# Designing a minibinder for an NlpC family hydrolase

The target is a cell wall-associated NlpC family hydrolase from Nonomuraea.

Target sequence: MPLRQLTMPRIVVLAYEYQGIPYSWGGGHKERPGPSTGTCQGYSGKIKPCPARRTRGLDCSGLTRLVYARAHGYDVLGPGNTDDHLRRMRKVTDPRPGDLVFFGKRRTHHVGIYLGDGKMMNAPETGAVVRVDDIAGRKHLRGYYRL

Starting binder: MEFEFFIVKRNGRTRIFLLDENNKLLAKSEEELAEAARKYSGSVVVYKSEGDAYKEVAEFSSLKELVENLEKLLQ

Structure prediction before any mutation:
Amino acid sequence: MPLRQLTMPRIVVLAYEYQGIPYSWGGGHKERPGPSTGTCQGYSGKIKPCPARRTRGLDCSGLTRLVYARAHGYDVLGPGNTDDHLRRMRKVTDPRPGDLVFFGKRRTHHVGIYLGDGKMMNAPETGAVVRVDDIAGRKHLRGYYRL
Amino acid sequence: MEFEFFIVKRNGRTRIFLLDENNKLLAKSEEELAEAARKYSGSVVVYKSEGDAYKEVAEFSSLKELVENLEKLLQ
Repeated sequence: MPLRQLTMPRIVVLAYEYQGIPYSWGGGHKERPGPSTGTCQGYSGKIKPCPARRTRGLDCSGLTRLVYARAHGYDVLGPGNTDDHLRRMRKVTDPRPGDLVFFGKRRTHHVGIYLGDGKMMNAPETGAVVRVDDIAGRKHLRGYYRL
Repeated sequence: MEFEFFIVKRNGRTRIFLLDENNKLLAKSEEELAEAARKYSGSVVVYKSEGDAYKEVAEFSSLKELVENLEKLLQ
């Protein structure tokens, strides 16, 4: 049996493993991937006072960074924001489970892990947990991207 | 059709995931696996978590055969 790239199935399984981790604004962007306390810099969420500095969790790109790092065996996306990660990837027209889905008109503002059938695993917002959501339920779909 | 089955042992929990050849999740419980075995035909490769990696531990010619051997695999 030829050696098969298992990165994409690993991404999908890891995405499901991380379901339930709390969202934290700025979470997952420390030196190493993984849930972390966040920051309240730039926070505009509905929950007040901002809980991020005391919430160990992930924001949208913190989740995708963690999943991709674990699947690749190194921190392939790095600590940057959604725009930084987008620049490292190529747009695809036939998305597959494990690809990233980005949202935003000029700048990106959200990212998830595509699961097929119009669904993504994502860290959606403060007060939520990593969960499966419909892609159609979020505005400004930019497209699907693969390394 | 070729399936991939993952047995993930982490943090004192064992979880299972059945993916199709396009990496779409078909089952994440024993009940859903049994349903998939009634619905789909094809071989399956079984992976078990080992730290941050997954290692092939078995292959079966059908999902029914996988279900019949599941208890041994989960030990």

Every structure and binding outcome here is predicted by computation, not measured.

## The first three strands

Q: In the starting design, our template, binder F17 lies against target V13, Y16 and E17, and binder Y47 against target L6. What do the replacements F17V and Y47A do?

A: Predicted affinity falls sharply, and no reliable bound structure emerges. Shrinking both aromatic side chains probably removes too much buried surface.

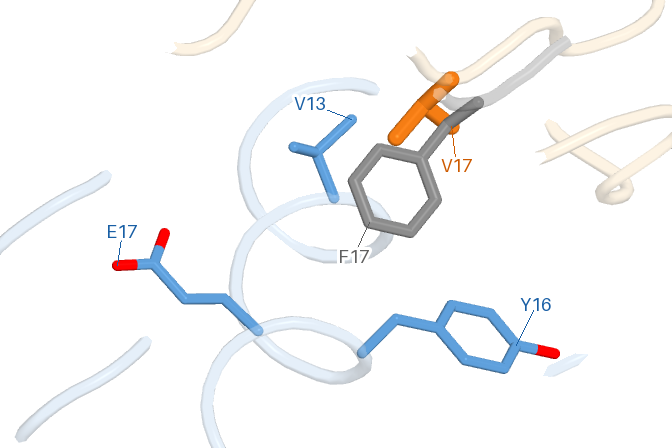
F17V near target V13, Y16 and E17, with the old side chain gray, the new one orange and target residues blue. Here and below, any dashes link polar atoms that lie close in one sampled model; the discussion ignores those that don't recur across predictions.

Q: What if the same F17 grows instead, through F17W, alongside E2D at a strand position without lasting target contact?

A: This candidate is expected to be a weaker binder. W17 keeps target V13 and Y16, but neither it nor binder R15 rests against target E17. The larger ring may fit less well.

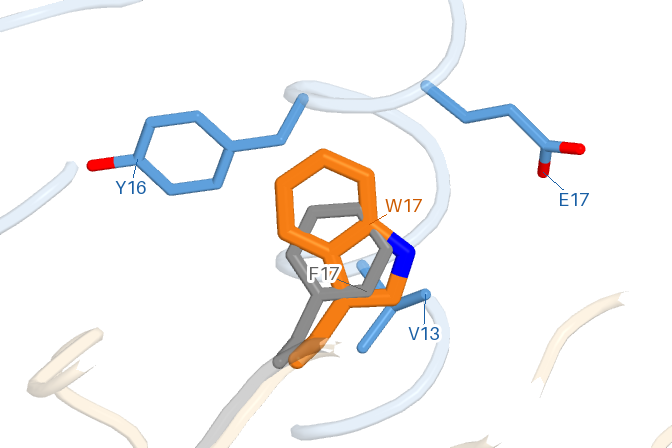
F17W near target V13, Y16 and E17.

Q: Binder R10 forms a salt bridge with target E17 but lies near the like-charged target R70. Binder E21 has no regular partner. How does R10A with E21Q fare?

A: The pair is predicted to be harmless, with no clear gain. A10 makes no lasting contact, and binder R15 again stops leaning on target E17. Relief from repulsion may offset the lost bridge.

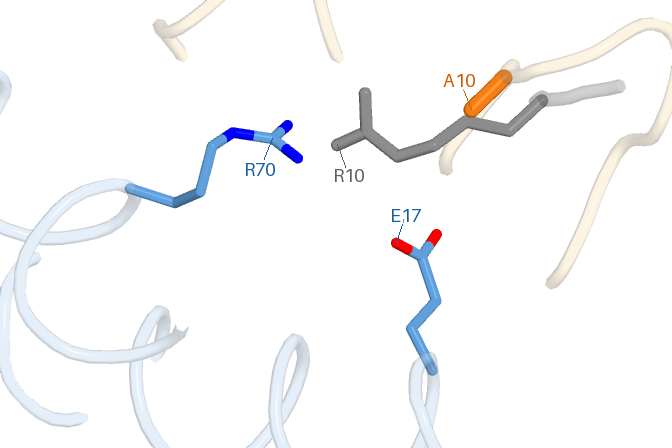
R10A near target E17 and R70.

Q: Binder E4 pairs with target R4 and touches P9, binder F6 covers target P9 and V13, and binder L25 meets target Y16. What follows from E4A, F6W and L25H, plus E2D?

A: They are predicted to weaken binding greatly. The complex cannot be modelled with confidence, so contacts cannot show which replacement is responsible.

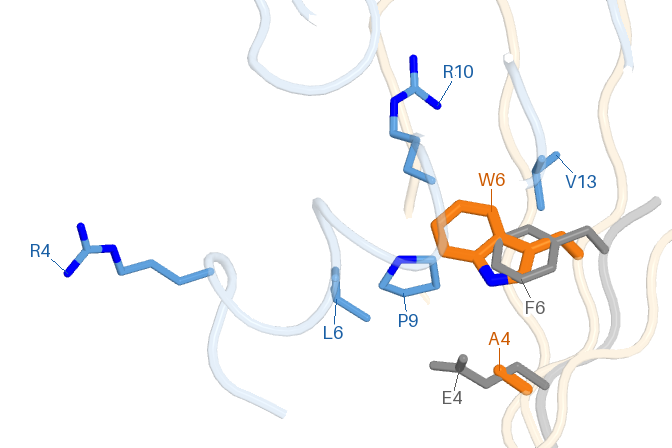
F6W and E4A near target R4, L6, P9, R10 and V13.

## The fourth strand and the central face

Q: Binder V45 and A53, in the third and fourth strands, make no lasting target contact. Do V45T and A53D matter?

A: Predicted affinity rises, and this candidate becomes the template. T45 stays clear of the target, while D53 brushes target L3 and R10. An acid near that arginine may help, though such light contacts explain little.

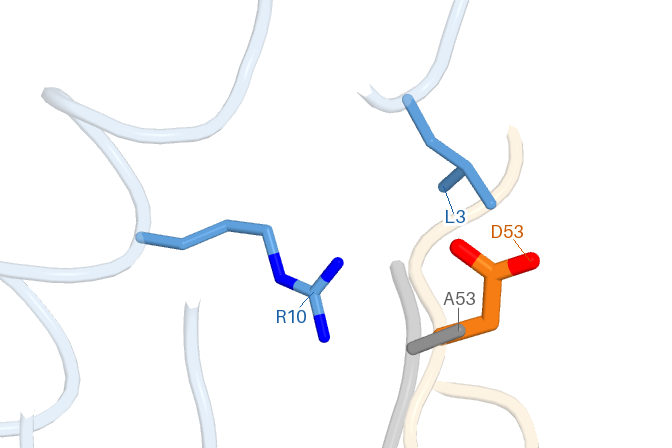
A53D near target L3 and R10.

Q: Binder R10 bridges to target E17. In a loop, binder D52 bridges to target R70 and makes a backbone hydrogen bond to target R10. What about R10Q with D52S?

A: Predicted affinity is lower. S52 keeps its backbone bond, but both salt bridges go, as does binder R15's bond to the target E17 backbone. Since R10A was tolerated, the missing acid at 52 is the likelier cause.

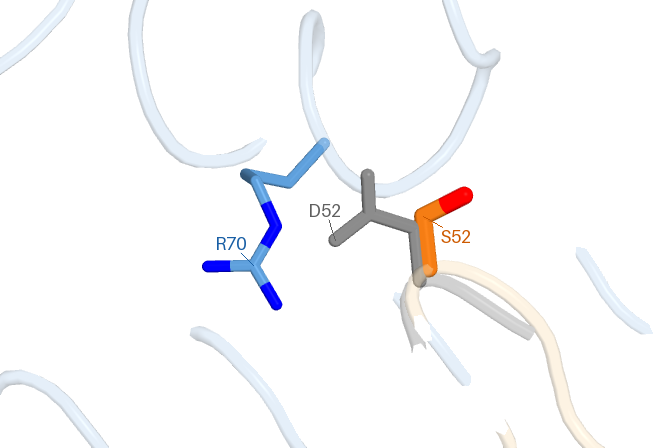
D52S near target R70.

Q: Binder F6 covers target P9 and V13, and binder L19, in the second strand, also meets P9. How do F6W and L19V fare?

A: The candidate is expected to be a much weaker binder. The binder shifts: W6 spreads onto target T7 and M8, V19 only grazes the helix, and binder Y47 leaves target L6. Adding bulk at one site and removing it nearby probably spoils the fit.

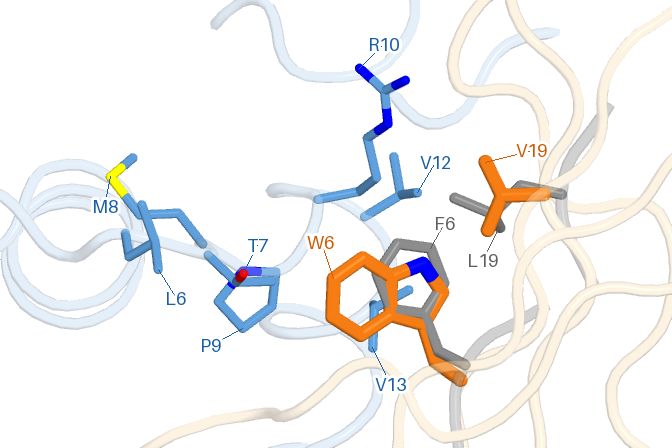
F6W and L19V near target L6, T7, M8, P9, R10, V12 and V13.

Q: Binder F17 touches target V13, Y16 and E17, and binder Y54 lies along target R10. What do F17R and Y54F bring?

A: Predicted affinity drops steeply. R17 gains a salt bridge to target E17 but loses Y16, while binder R10 and R15 lose their bonds to E17. F54 retains its contact. The new bridge seems a poor substitute for an aromatic ring.

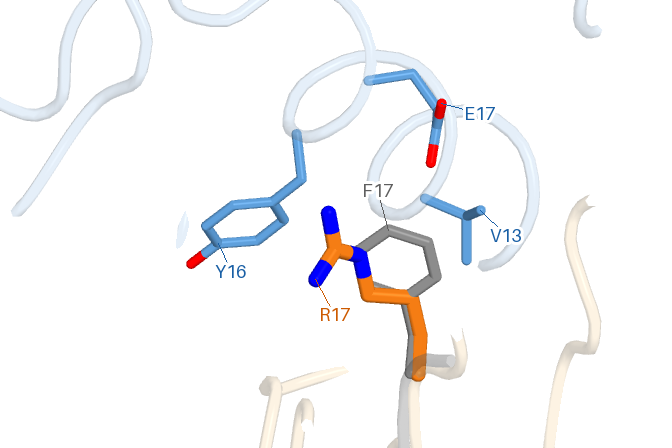
F17R near target V13, Y16 and E17.

Q: Binder F6 covers target P9 and V13, Y47 meets target M1 and L6, D52 bonds to target R10 and R70, and Y54 touches target R10. Consider F6E, Y47F, D52E and Y54W together.

A: They are predicted to be very harmful. E6 loses target P9, F47 loses M1, and E52 keeps only the R70 bridge, although W54 extends to target V13 and L14. A charge on the nonpolar patch is a plausible culprit.

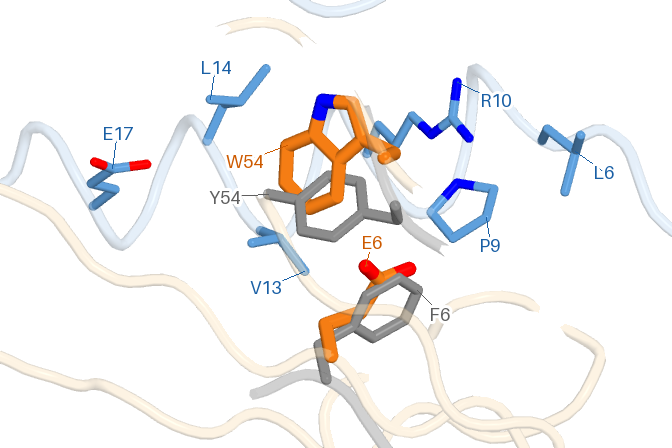
Y54W and F6E near target L6, P9, R10, V13, L14 and E17.

## The loop after the second strand

Q: Binder K24 forms a salt bridge with target D117, and binder L25 rests on target Y16. What happens with K24M and L25R?

A: The pair is predicted to weaken binding. M24 moves to target P97 and G116, while R25 stays on Y16. Binder Y54 gains target V13 and L14, and binder F17 loses target E17. Giving up the salt bridge may account for the decline.

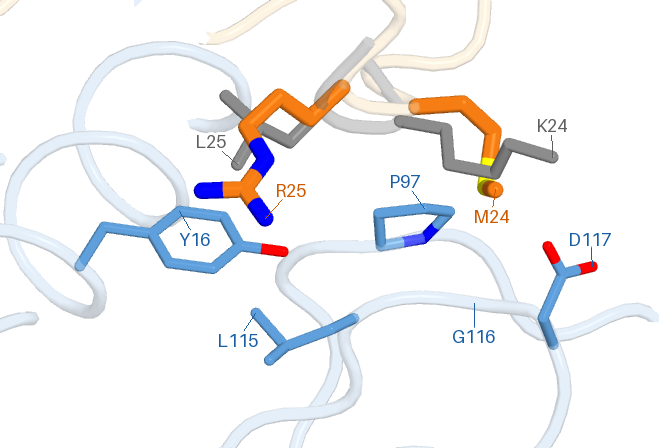
K24M and L25R near target Y16, P97, L115, G116 and D117.

Q: At the same K24, and at binder Y54 beside target R10, what do the conservative replacements K24R and Y54F do?

A: Predicted affinity falls. Both keep their partners, though binder F17 slips off target E17. The contacts offer no clear explanation.

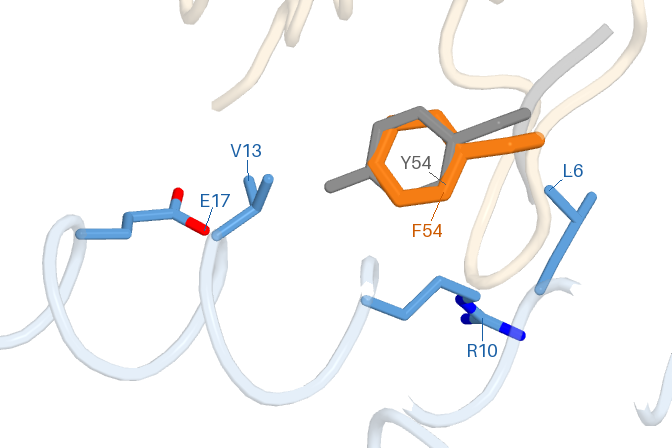
Y54F near target L6, R10, V13 and E17.

Q: Binder N22 just reaches target P97, and binder K28 just reaches target Q19. How does N22E with K28Q fare?

A: This candidate is expected to be a stronger binder and becomes the template. E22 still grazes target P97, Q28 grazes Y16, and binder R15 loses its backbone bond to target E17. These contacts do not explain the gain, though a more negative binder may suit this arginine-rich target.

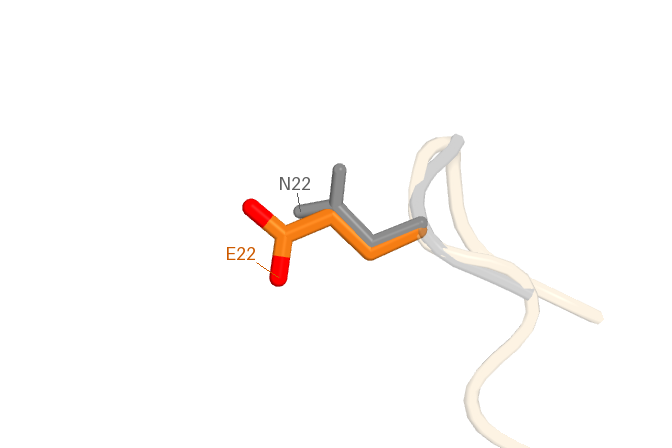
N22E, with no target residue close enough to be drawn.

## Across the sheet and its edges

Q: Binder V8 lightly touches target V13 and E17, N23 meets target P9, D52 bonds to target R10 and R70, and D53 now bridges to target R10. What comes of V8Y, N23L, D52E and D53L?

A: Predicted affinity is lower. Yet Y8 reaches target L14 and hydrogen-bonds to R70, L23 adds target M8 and P97, and E52 bridges to both arginines. L53 trades its salt bridge for target L3, R4 and Q5. That trade may be costly, but the cause is unresolved.

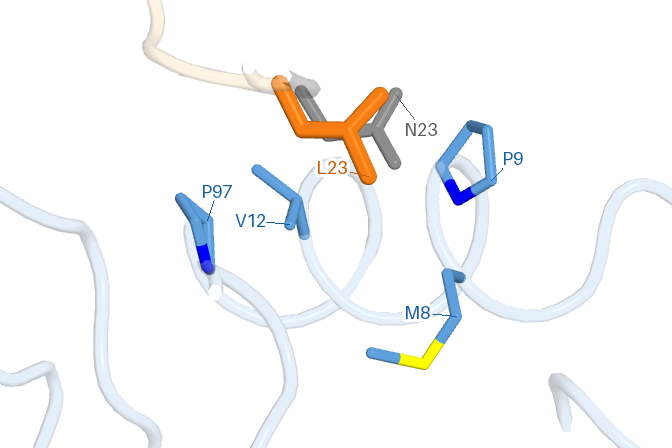
N23L near target M8, P9, V12 and P97.

Q: Binder E4 now only skims target L6 and P9, I16 has no lasting contact, L25 meets target Y16, and D52 bonds to target R10 and R70. What about E4A, I16L, L25V and D52E?

A: They are predicted to strengthen binding, giving a new template. A4 and L16 have no regular partners, V25 keeps target Y16, and E52 lies against target R70 while bridging to it. Binder V8 settles onto target E17, L19 gains target V13, and R15 bonds to the target Y16 backbone. Closer seating may explain the gain, but D52E also appeared in unfavorable candidates and cannot take sole credit.

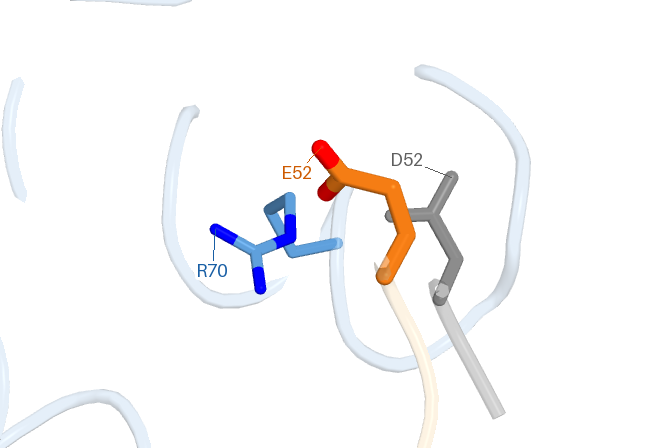
D52E near target R70.

Q: Binder L19 covers target P9 and V13, while binder E59 has no lasting contact. What do L19E and E59Q do?

A: Predicted affinity plunges. The binder docks differently, with E19 forming a salt bridge to target R96. The nonpolar patch probably cannot accommodate a buried acid.

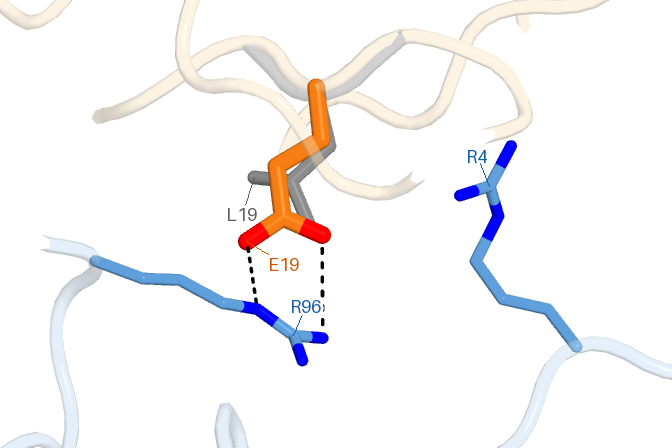
L19E with target R4 and R96, the old binder laid onto the new pose.

Q: Binder R10 bridges to target E17, and binder Y47 touches target L6. How do R10N and Y47M fare?

A: They are predicted to be harmful. N10 hardly reaches target E17, M47 keeps L6, and binder Y54 loses target V13. Given the tolerance of R10A, losing the ring at 47 may matter more.

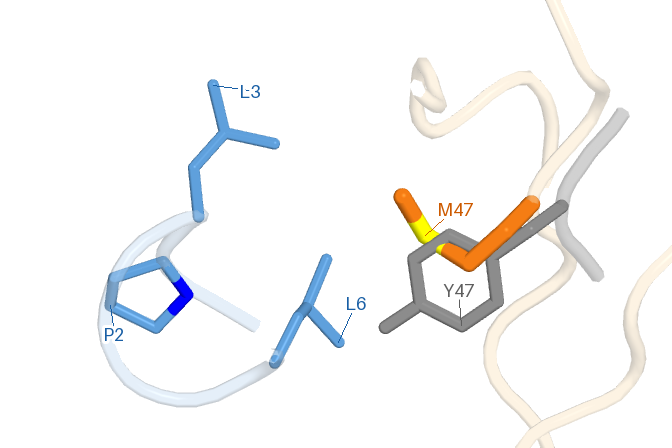
Y47M near target P2, L3 and L6.

Q: Binder F6 covers target P9 and V13, E52 and D53 bridge to target R70 and R10 respectively, and E56 skims target M1. What follows from F6A, E52N, D53Y and E56S?

A: The candidate is expected to be a far weaker binder. A6 loses contact and both bridges vanish, leaving N52 with a backbone bond to target R10, Y53 grazing it and S56 against target P2. Binder V8 and Y54 also release target E17. Removing both nonpolar packing and charge pairing probably compounds the damage.

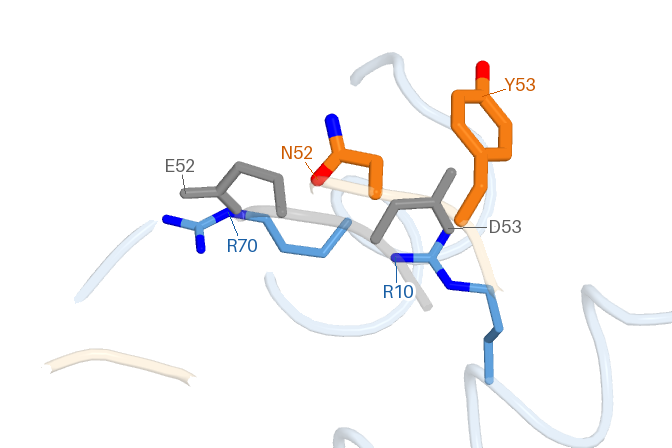
E52N and D53Y near target R10 and R70.

## The whole interface

The best design carries E4A, I16L, N22E, L25V, K28Q, V45T, D52E and A53D. Its interface is confidently modelled, and its predicted affinity is much higher than the starting binder's.

Final binder: MEFAFFIVKRNGRTRLFLLDEENKVLAQSEEELAEAARKYSGSVTVYKSEGEDYKEVAEFSSLKELVENLEKLLQ

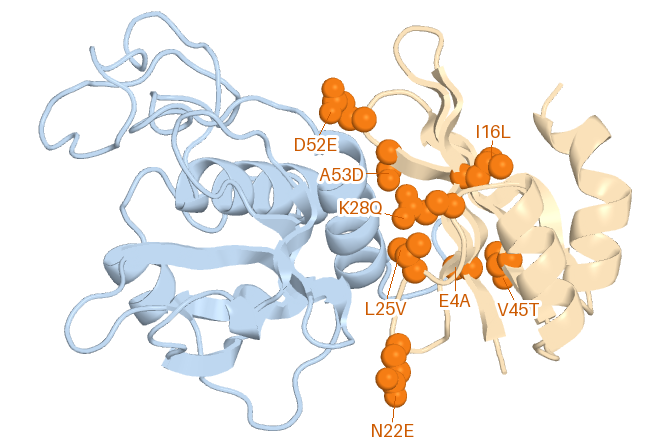
The final complex, with the target pale blue, the binder pale orange and side chains that differ from the start shown as orange spheres.

The predictions favor a nonpolar center, with binder F6, F17 and L19 covering target P9, V13 and Y16. Around it, they favor tyrosines at binder 47 and 54, against target L6 and R10, and a modest nonpolar side chain at 25 against target Y16. At the rim, they favor acids at binder 52 and 53 for target R70 and R10, and lysine at 24 for target D117. Binder R10's bridge to target E17 appears less important.

Because replacements were always combined, these preferences are inferences. They argue against charging, shrinking or enlarging the central residues, and against neutralizing the acids that face the target's arginines.